# Editing a minibinder against a Fido domain-containing protein

The target is a Fido domain-containing protein from Armatimonadota, possibly just one domain of it.

Target sequence: MSAMMHYLTVQDVLWVNLTVTKRVNHFNEARLEEATFYQCAYGDSTGLVPQAGRFMSGFLRMHPIASGNEATAFVSGIAFLRMNGKNIKLSDSDAAQWLAEISAKRKTGRESIEAIVEDFDAGHEPDLRAIVGGVLADFPQTIEHLVSEADSQSVGA

Starting binder: SRRRRRRRIRRLRRQLRAIIPLLEDLRREEAAFAAAGGGDSEESKENRIFIGLLEEAIPELEEEIKEAQ

Backbone model:
């Protein structure tokens, strides 16, 4: 009976992308669906932290949206954790490098989250919009950096 | 080429299929803000900005589809 885990929909992930980039970005629908489904239990990725780790690693690998993939994966992954009663003990000043280790495949998302996971009081009926707002408030410079760096790479492509 | 054009049209249509429900969700959320008296909140103001961005994007996508046909 684990029917109580809260998952982000594709629309939720698109809303996160809109929120972090402040624009409507093109995306590959099949890749976005697959990246979003990495939240789901699969094989050894069963349980909240393994699932969140698979989501972050997988989303970064799939790169489904034209812009803001790193910021979207980061915010969505933390929001998924917080919706389900966990958080990561990570400062705004450390977060960009923390995510860069996952992007570079030097660490898995699971390992990275396991190392710093902590309990989070999501409340009785967690609200995704409020949870994402909290993530934005906790990581404002990281999100700005991730969006800005991705745009620089886009221009060079 | 015809194959490139068809792939582009399918991609654009799939984007519309995903963002139209998002716009509908945000409109429902905005109506809830108004009903609760929260229409002046920063959340409601940002929500209206996002609604505007989506309302601009949808006809642009529709026009791109027409031009590609």
């Amino acid at each position: 009976m684990s029917a109580m885990m809260h998952y982000l929909t594709v629309q939720d992930v698109l809303w996160v992308n809109l929120t972090v980039t402040k624009r409507v970005n093109h995306f590959n629908e099949a890749r976005l669906e697959e990246a979003t489904f990495y939240q789901c239990a699969y094989g050894d990725s069963t349980g909240l932290v393994p699932q969140a780790g698979r989501f972050m690693s997988g989303f970064l690998r799939m790169h489904p949206i034209a812009s803001g993939n790193e910021a979207t994966a980061f915010v969505s992954g933390i929001a998924f954790l917080r919706m389900n009663g966990k958080n990561i003990k990570l400062s705004d000043s450390d977060a960009a490098q923390w995510l860069a280790e996952i992007s570079a495949k030097r660490k898995t998302g699971r390992e990275s989250i396991e190392a710093i996971v902590e309990d989070f009081d999501a409340g009785h009926e967690p609200d995704l919009r409020a949870i994402v707002g909290g993530v934005l408030a906790d990581f404002p410079q990281t999100i700005e950096h991730l969006v800005s760096e991705a745009d620089s790479q886009s221009v060079g492509a | 080429s015809r194959r490139r054009r068809r792939r582009r049209i399918r991609r654009l249509r799939r984007q519309l299929r995903a963002i139209i429900p998002l716009l509908e969700d945000l409109r429902r959320e905005e109506a809830a803000f108004a009903a609760a008296g929260g229409g002046d909140s920063e959340e409601s103001k940002e929500n209206r900005i996002f609604i505007g961005l989506l309302e601009e994007a949808i006809p642009e996508l529709e026009e791109e589809i027409k031009e590609a046909q």

Every structure and binding outcome here is computed, and none has been measured.

## Round 1: L53F

Engineered into the starting design, L53F is predicted to loosen binding. The binder's Leu53, on helix 2, only grazes the target's Leu18, Lys22, Arg23 and Val24. With phenylalanine there, the complex has no reliable pose, so there are no new contacts to read. A rigid ring may fit poorly at this edge. The starting design remains the current lead.

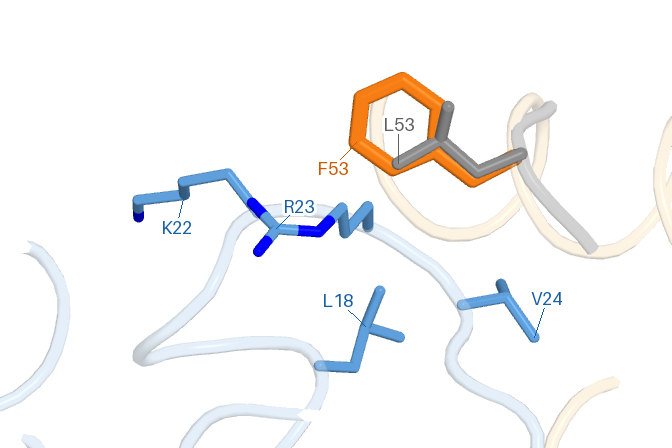
L53F beside the target's Leu18, Lys22, Arg23 and Val24, with the old side chain gray, the new one orange and target residues blue. Here and below, any dashes link polar atoms that lie close in one sampled model; the text goes by what most predictions agree on, which may be fewer bonds.

## Round 2: L22Q

With L22Q, predicted binding heads sharply downward. The binder's Leu22, on helix 1, rests against the target's Leu14 and Trp15, and the glutamine variant has no dependable placement. A polar amide is probably a poor partner for that greasy patch. Leucine stays.

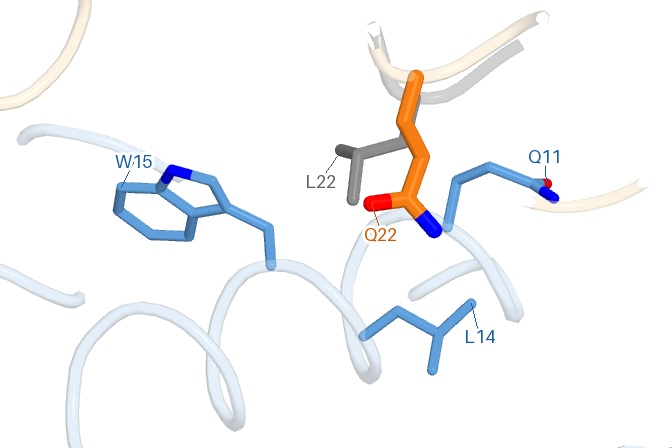
L22Q laid onto the earlier design's pose, with the target's Gln11, Leu14 and Trp15.

## Round 3: L53M

With L53M, modelled binding stays put. Methionine turns leucine's glancing contact into real packing against the target's Lys22. Elsewhere, the binder's Glu29 loses its salt bridge to the target's Arg129, and the binder's Ala57 comes off the target's Val24. A flexible chain seems to fit where the ring did not, but brings no net gain and is not kept.

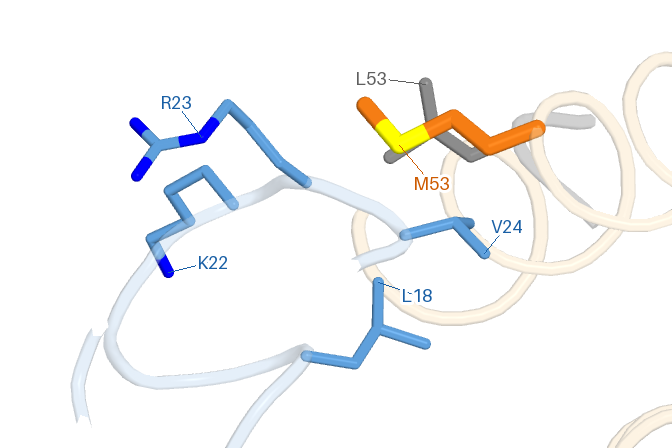
L53M with the target's Leu18, Lys22, Arg23 and Val24.

## Round 4: L22S

The edit is L22S, and the predicted hold on the target is much looser. Again no trustworthy pose emerges. Serine is small as well as polar, so it would presumably leave the target's Leu14 and Trp15 uncovered. The current lead is unchanged.

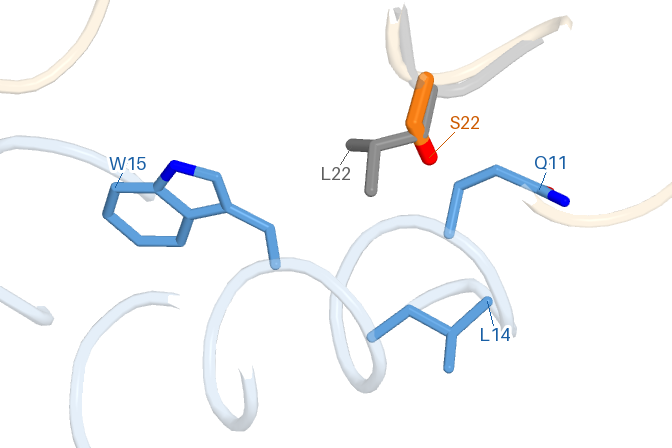
L22S laid onto the earlier design's pose, with the target's Gln11, Leu14 and Trp15.

## Round 5: A57V

The A57V variant is expected to keep about the affinity of the current lead. Alanine on binder helix 2 already touches Val24 in a target loop, and valine does the same. The extra methyl groups apparently have room but find no new partner. Alanine stays.

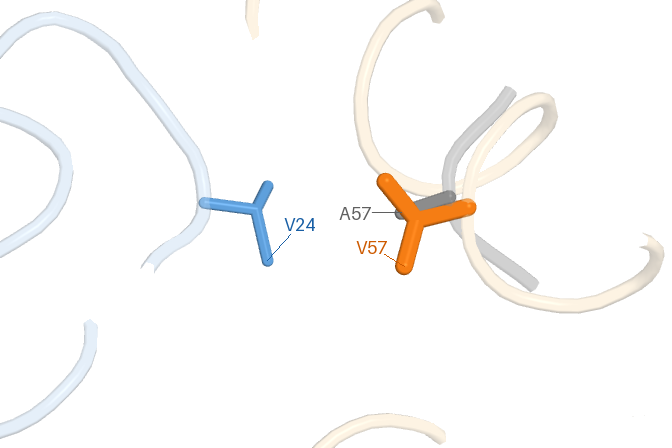
A57V next to the target's Val24.

## Round 6: L26V

Built into the current lead, L26V greatly loosens predicted binding. The binder's Leu26, on helix 1, only brushes the target's Trp15, Leu18 and Arg129, yet the valine variant cannot be placed with confidence. Such light contacts don't explain so large a loss. Valine is shorter and less comfortable in a helix, so leucine may be supporting the binder's own shape. The edit is dropped.

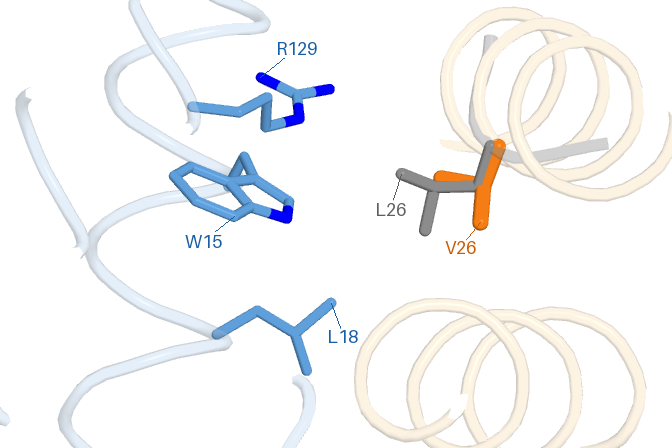
L26V laid onto the earlier design's pose, with the target's Trp15, Leu18 and Arg129.

## Round 7: R14L

For R14L, predicted binding shows no real movement. The binder's Arg14, on helix 1, lies against the target's Glu29 and forms a salt bridge with it. Leucine keeps the packing and gives up the charge pair. That bridge seems to be worth little, as is common for solvent-exposed ones. Arginine stays.

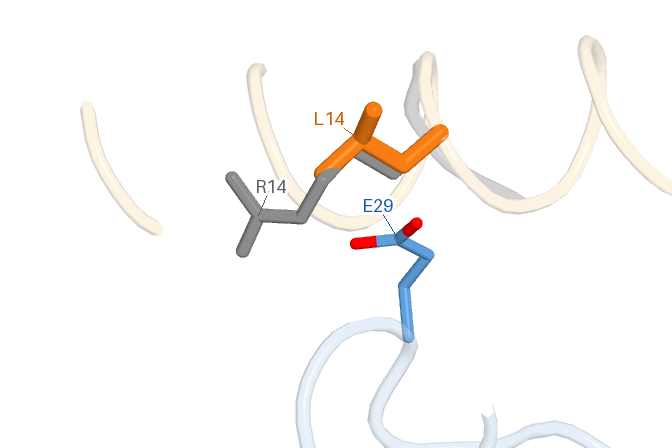
R14L next to the target's Glu29.

## Round 8: A18L

With A18L, computed binding goes up by a large margin. Alanine on binder helix 1 touches the target's Phe27 and makes a backbone hydrogen bond to the target's Gln11. Leucine keeps both and also reaches the target's Val10 and Glu29. On helix 2, the binder's Phe50 picks up the target's Lys22.

The likely explanation is that alanine left a largely hydrophobic hollow underfilled, and leucine buries more of it. A18L becomes the current lead.

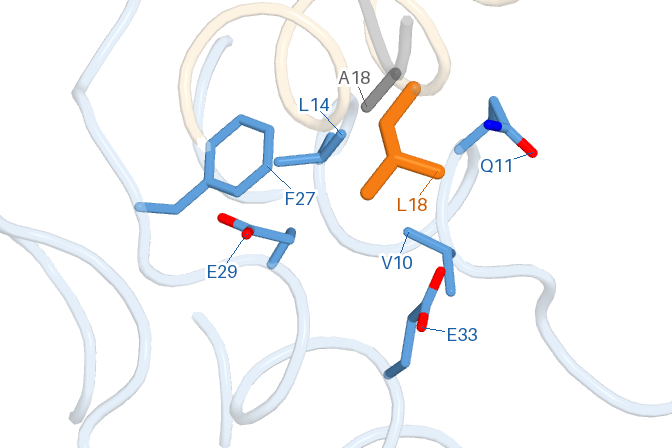
A18L among the target's Val10, Gln11, Leu14, Phe27, Glu29 and Glu33.

## Round 9: L22I

The edit is L22I, and the modelled hold is far looser. Isoleucine still meets the target's Leu14 but trades Trp15 for Gln11. Its neighbours suffer too: the binder's Leu18 loses its backbone hydrogen bond to the target's Gln11, Pro21 comes off that same glutamine, and Ile19 leaves the target's Phe27.

Isoleucine is as large and greasy as leucine but branches closer to the backbone. Taken with glutamine and serine, this suggests the site needs leucine's shape as well as its hydrophobicity. Leucine stays.

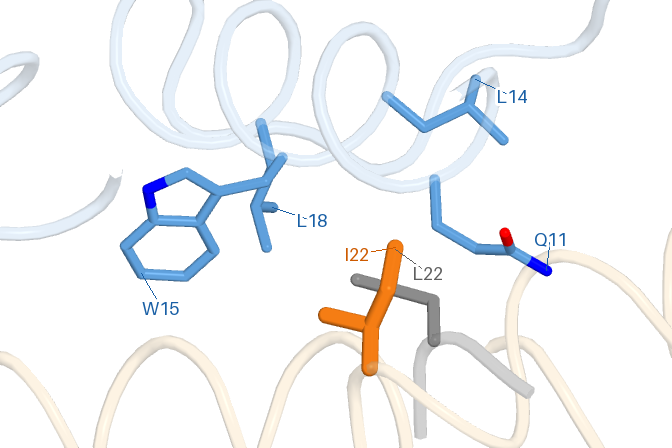
L22I with the target's Gln11, Leu14, Trp15 and Leu18.

## Round 10: F50I

The F50I variant is predicted to roughly match the current lead's affinity. The binder's Phe50 spans the target's Leu18, Thr19 and Lys22, whereas isoleucine reaches only Leu18. Other binder leucines may compensate: Leu26 settles against the target's Trp15, Leu53 against its Lys22 and Leu54 against its Leu18. The binder's Pro21 loses the target's Gln11. The edit is not kept.

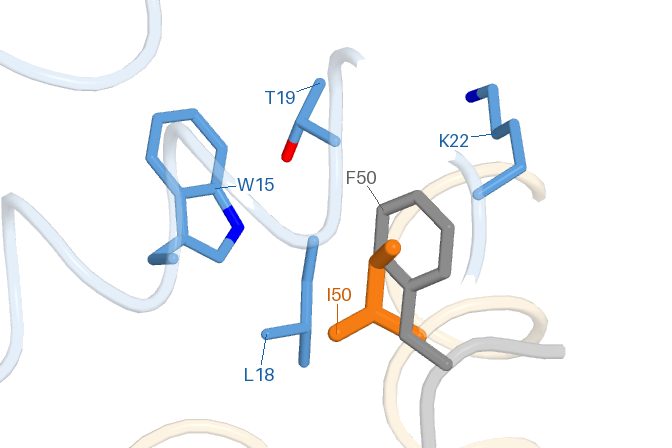
F50I with the target's Trp15, Leu18, Thr19 and Lys22.

## Round 11: Q15E

Introduced into the current lead, Q15E tightens predicted binding. On binder helix 1, glutamine and glutamate both hydrogen-bond to the target's His26 and lie against His26 and Phe27. The only other difference is that the binder's Arg14 loses its salt bridge to the target's Glu29.

The contacts therefore don't account for the gain. A carboxylate may be a better partner for histidine, or may steady this arginine-rich end of the helix. The current lead is now A18L/Q15E.

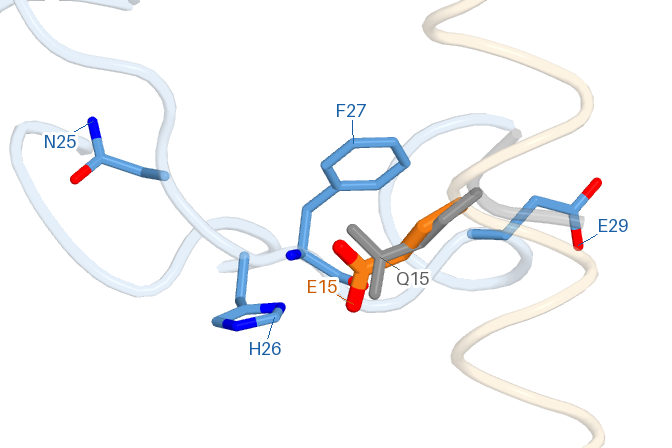
Q15E with the target's Asn25, His26, Phe27 and Glu29.

## Round 12: E15H/L61N

With E15H/L61N, predicted binding points steeply downward. Histidine at binder position 15 gives up the hydrogen bond and packing with the target's His26. It keeps the target's Phe27 and turns to its Glu29, adding packing and a backbone hydrogen bond. On helix 2, Asn61 skims the target's His26 just as leucine did.

Losing the His26 interaction is a plausible cause, but replacing a leucine could also unsettle the binder, and the two edits are not separated. Neither is kept.

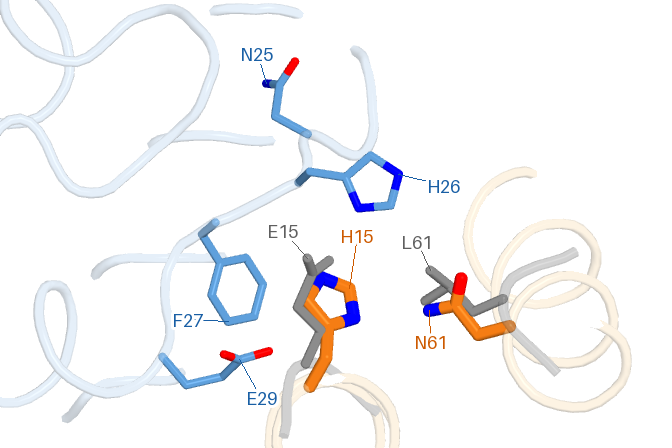
E15H/L61N with the target's Asn25, His26, Phe27 and Glu29.

## Round 13: L26D/A57V

With L26D/A57V, modelled binding goes down heavily. No reliable pose remains to show what becomes of binder position 26, near the target's Trp15, Leu18 and Arg129, or position 57, against its Val24. A57V alone was neutral in the starting design, which points toward the aspartate. A short, charged, poor helix former would be an awkward substitute for leucine. Both edits are dropped.

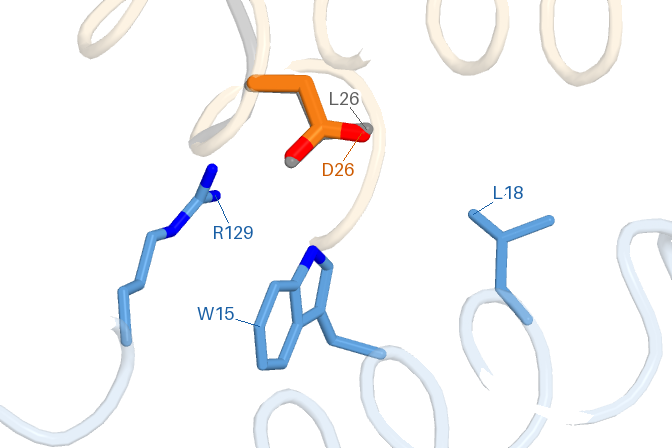
L26D laid onto the earlier design's pose, with the target's Trp15, Leu18 and Arg129.

## Round 14: F50H

The edit is F50H, and the predicted hold is neither much tighter nor much looser. Histidine keeps the target's Leu18 and Thr19 but lets go of Lys22. The binder gains a hydrogen bond from Glu15 to the target's Phe27 backbone, a salt bridge from Glu29 to the target's Arg129, and packing from Leu53 to the target's Leu18. Its Pro21 loses the target's Gln11, and its Glu46 loses a salt bridge to the target's Lys22.

Position 50 looks forgiving, since all three side chains seen there reach the target's Leu18 and fare alike. Phenylalanine stays.

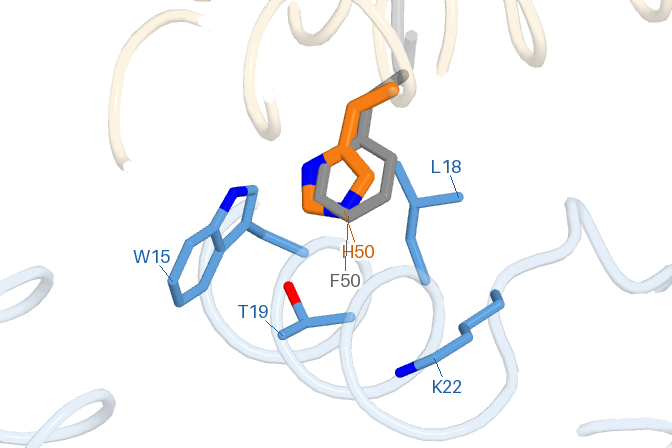
F50H with the target's Trp15, Leu18, Thr19 and Lys22.

## Round 15: L26E

The L26E variant is expected to lose affinity. Where leucine made only light contact, glutamate hydrogen-bonds to the target's Trp15 and forms a salt bridge with its Arg129. The binder's Leu54 gains the target's Leu18, while its Pro21 loses the target's Gln11.

New polar contacts are no guarantee of improvement. They may not repay the cost of stripping water from a carboxylate and losing leucine's support. Glutamate is longer and more helix-friendly than valine or aspartate, which could be why the loss is milder. Leucine stays.

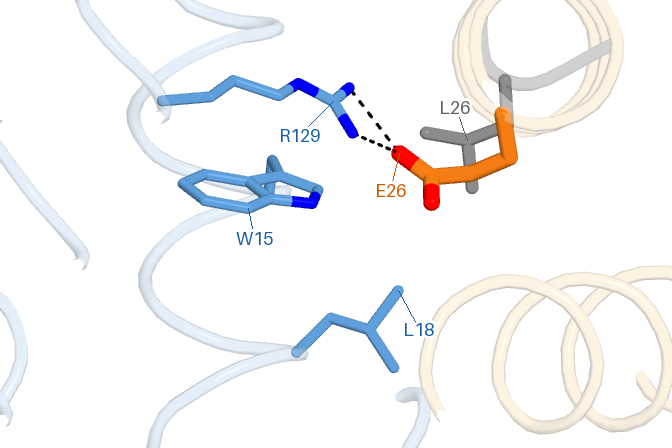
L26E with the target's Trp15, Leu18 and Arg129.

## Round 16: R14E/L18F

Engineered into the current lead, R14E/L18F loosens predicted binding. The binder adopts a different pose. Position 14 loses the target's Glu29 and finds no steady partner. Phe18 leaves the site formed by the target's Val10, Gln11, Phe27 and Glu29, and lands on its Leu18, Thr19 and Lys22.

The ring may be too big for the hollow, or the new glutamate may be repelled by the target's Glu29. This pair cannot tell us which, and neither edit is kept.

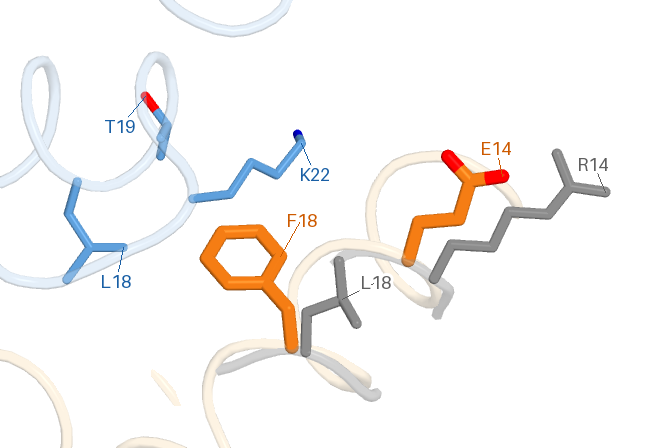
R14E/L18F with the old binder laid onto the new pose, showing the target's Leu18, Thr19 and Lys22.

## Round 17: D25N/E43D

For D25N/E43D, the predicted direction of binding is upward. Asn25 on binder helix 1 grazes the target's Gln11, as aspartate did. On helix 2, Asp43 just reaches the target's Arg129, where glutamate had no steady contact. The clearer change is indirect: the binder's Glu29 gains a salt bridge to that arginine, and the binder's Phe33 comes to rest against it.

Better engagement of the target's Arg129 may explain the gain, though neither edit can be credited alone. Both join A18L/Q15E in the current lead.

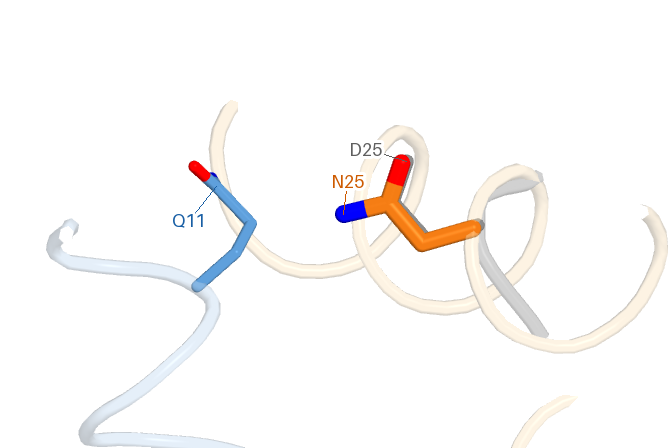
D25N next to the target's Gln11.

## Round 18: L26E

With L26E in this newer background, computed binding goes down. Glutamate pairs with the target's Arg129, this time without the hydrogen bond to Trp15. The binder's Glu29 and Phe33 both lose that arginine, so the new bridge appears to displace existing contacts. As before, the binder's Leu54 gains the target's Leu18 and its Pro21 loses the target's Gln11. Leucine stays.

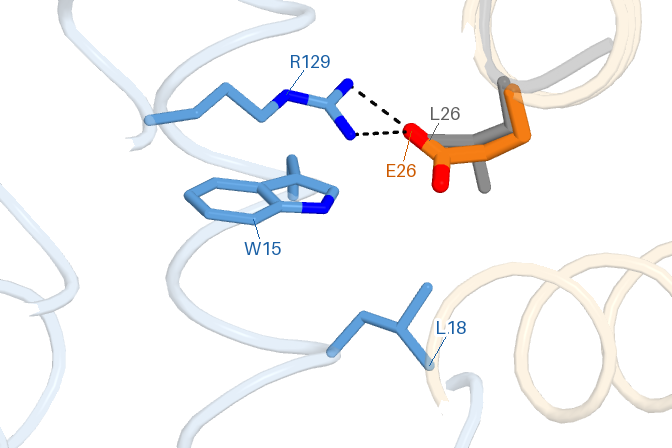
L26E with the target's Trp15, Leu18 and Arg129.

## Round 19: R11A

The edit is R11A, and the predicted hold is essentially unchanged. Neither arginine nor alanine at this position on binder helix 1 makes a steady target contact, so there is probably little to gain or lose. The edit is not carried forward.

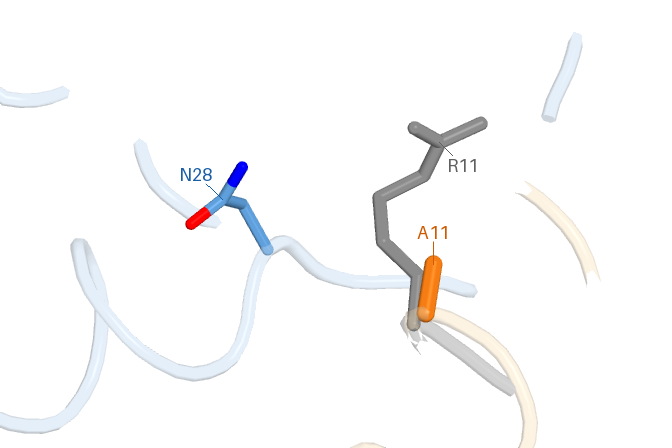
R11A with the target's Asn28.

## What this target wants from a binder

The best design overall is Q15E/A18L/D25N/E43D. It is predicted to bind far better than the starting design, with a confidently modelled interface.

Final sequence: SRRRRRRRIRRLRRELRLIIPLLENLRREEAAFAAAGGGDSEDSKENRIFIGLLEEAIPELEEEIKEAQ

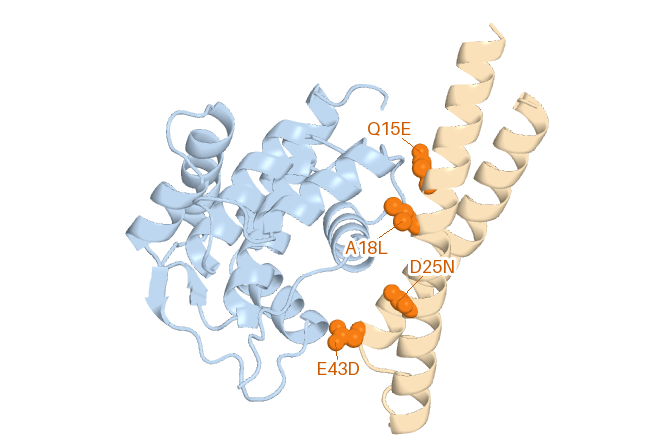
The whole final complex, with the target pale blue, the binder pale orange and side chains that differ from the start as orange spheres.

The predictions favor two leucines on binder helix 1. Leu18 fills the space by the target's Val10, Phe27 and Glu29, and Leu22 covers the target's Leu14 and Trp15. Next to them, they favor glutamate at binder position 15, hydrogen-bonded to the target's His26. They also favor keeping the binder's Leu26, despite its faint contacts.

The binder's Asn25 and Asp43 are favored as a pair. In that design, the target's Arg129 is held by a salt bridge from the binder's Glu29, packing from Phe33 and a hydrogen bond from Asn47.

Helix 2 appears more permissive. Binder position 50 accepts phenylalanine, isoleucine or histidine against the target's Leu18, position 57 takes alanine or valine against the target's Val24, and position 53 takes leucine or methionine. The binder's arginines at 11 and 14 each look replaceable by the uncharged residue tried.

The predictions disfavor polar or beta-branched side chains at binder position 22, valine or an acid at 26, and phenylalanine at 53, along with the combinations E15H/L61N and R14E/L18F. Overall, they reward well-fitted hydrophobic packing more reliably than an added salt bridge.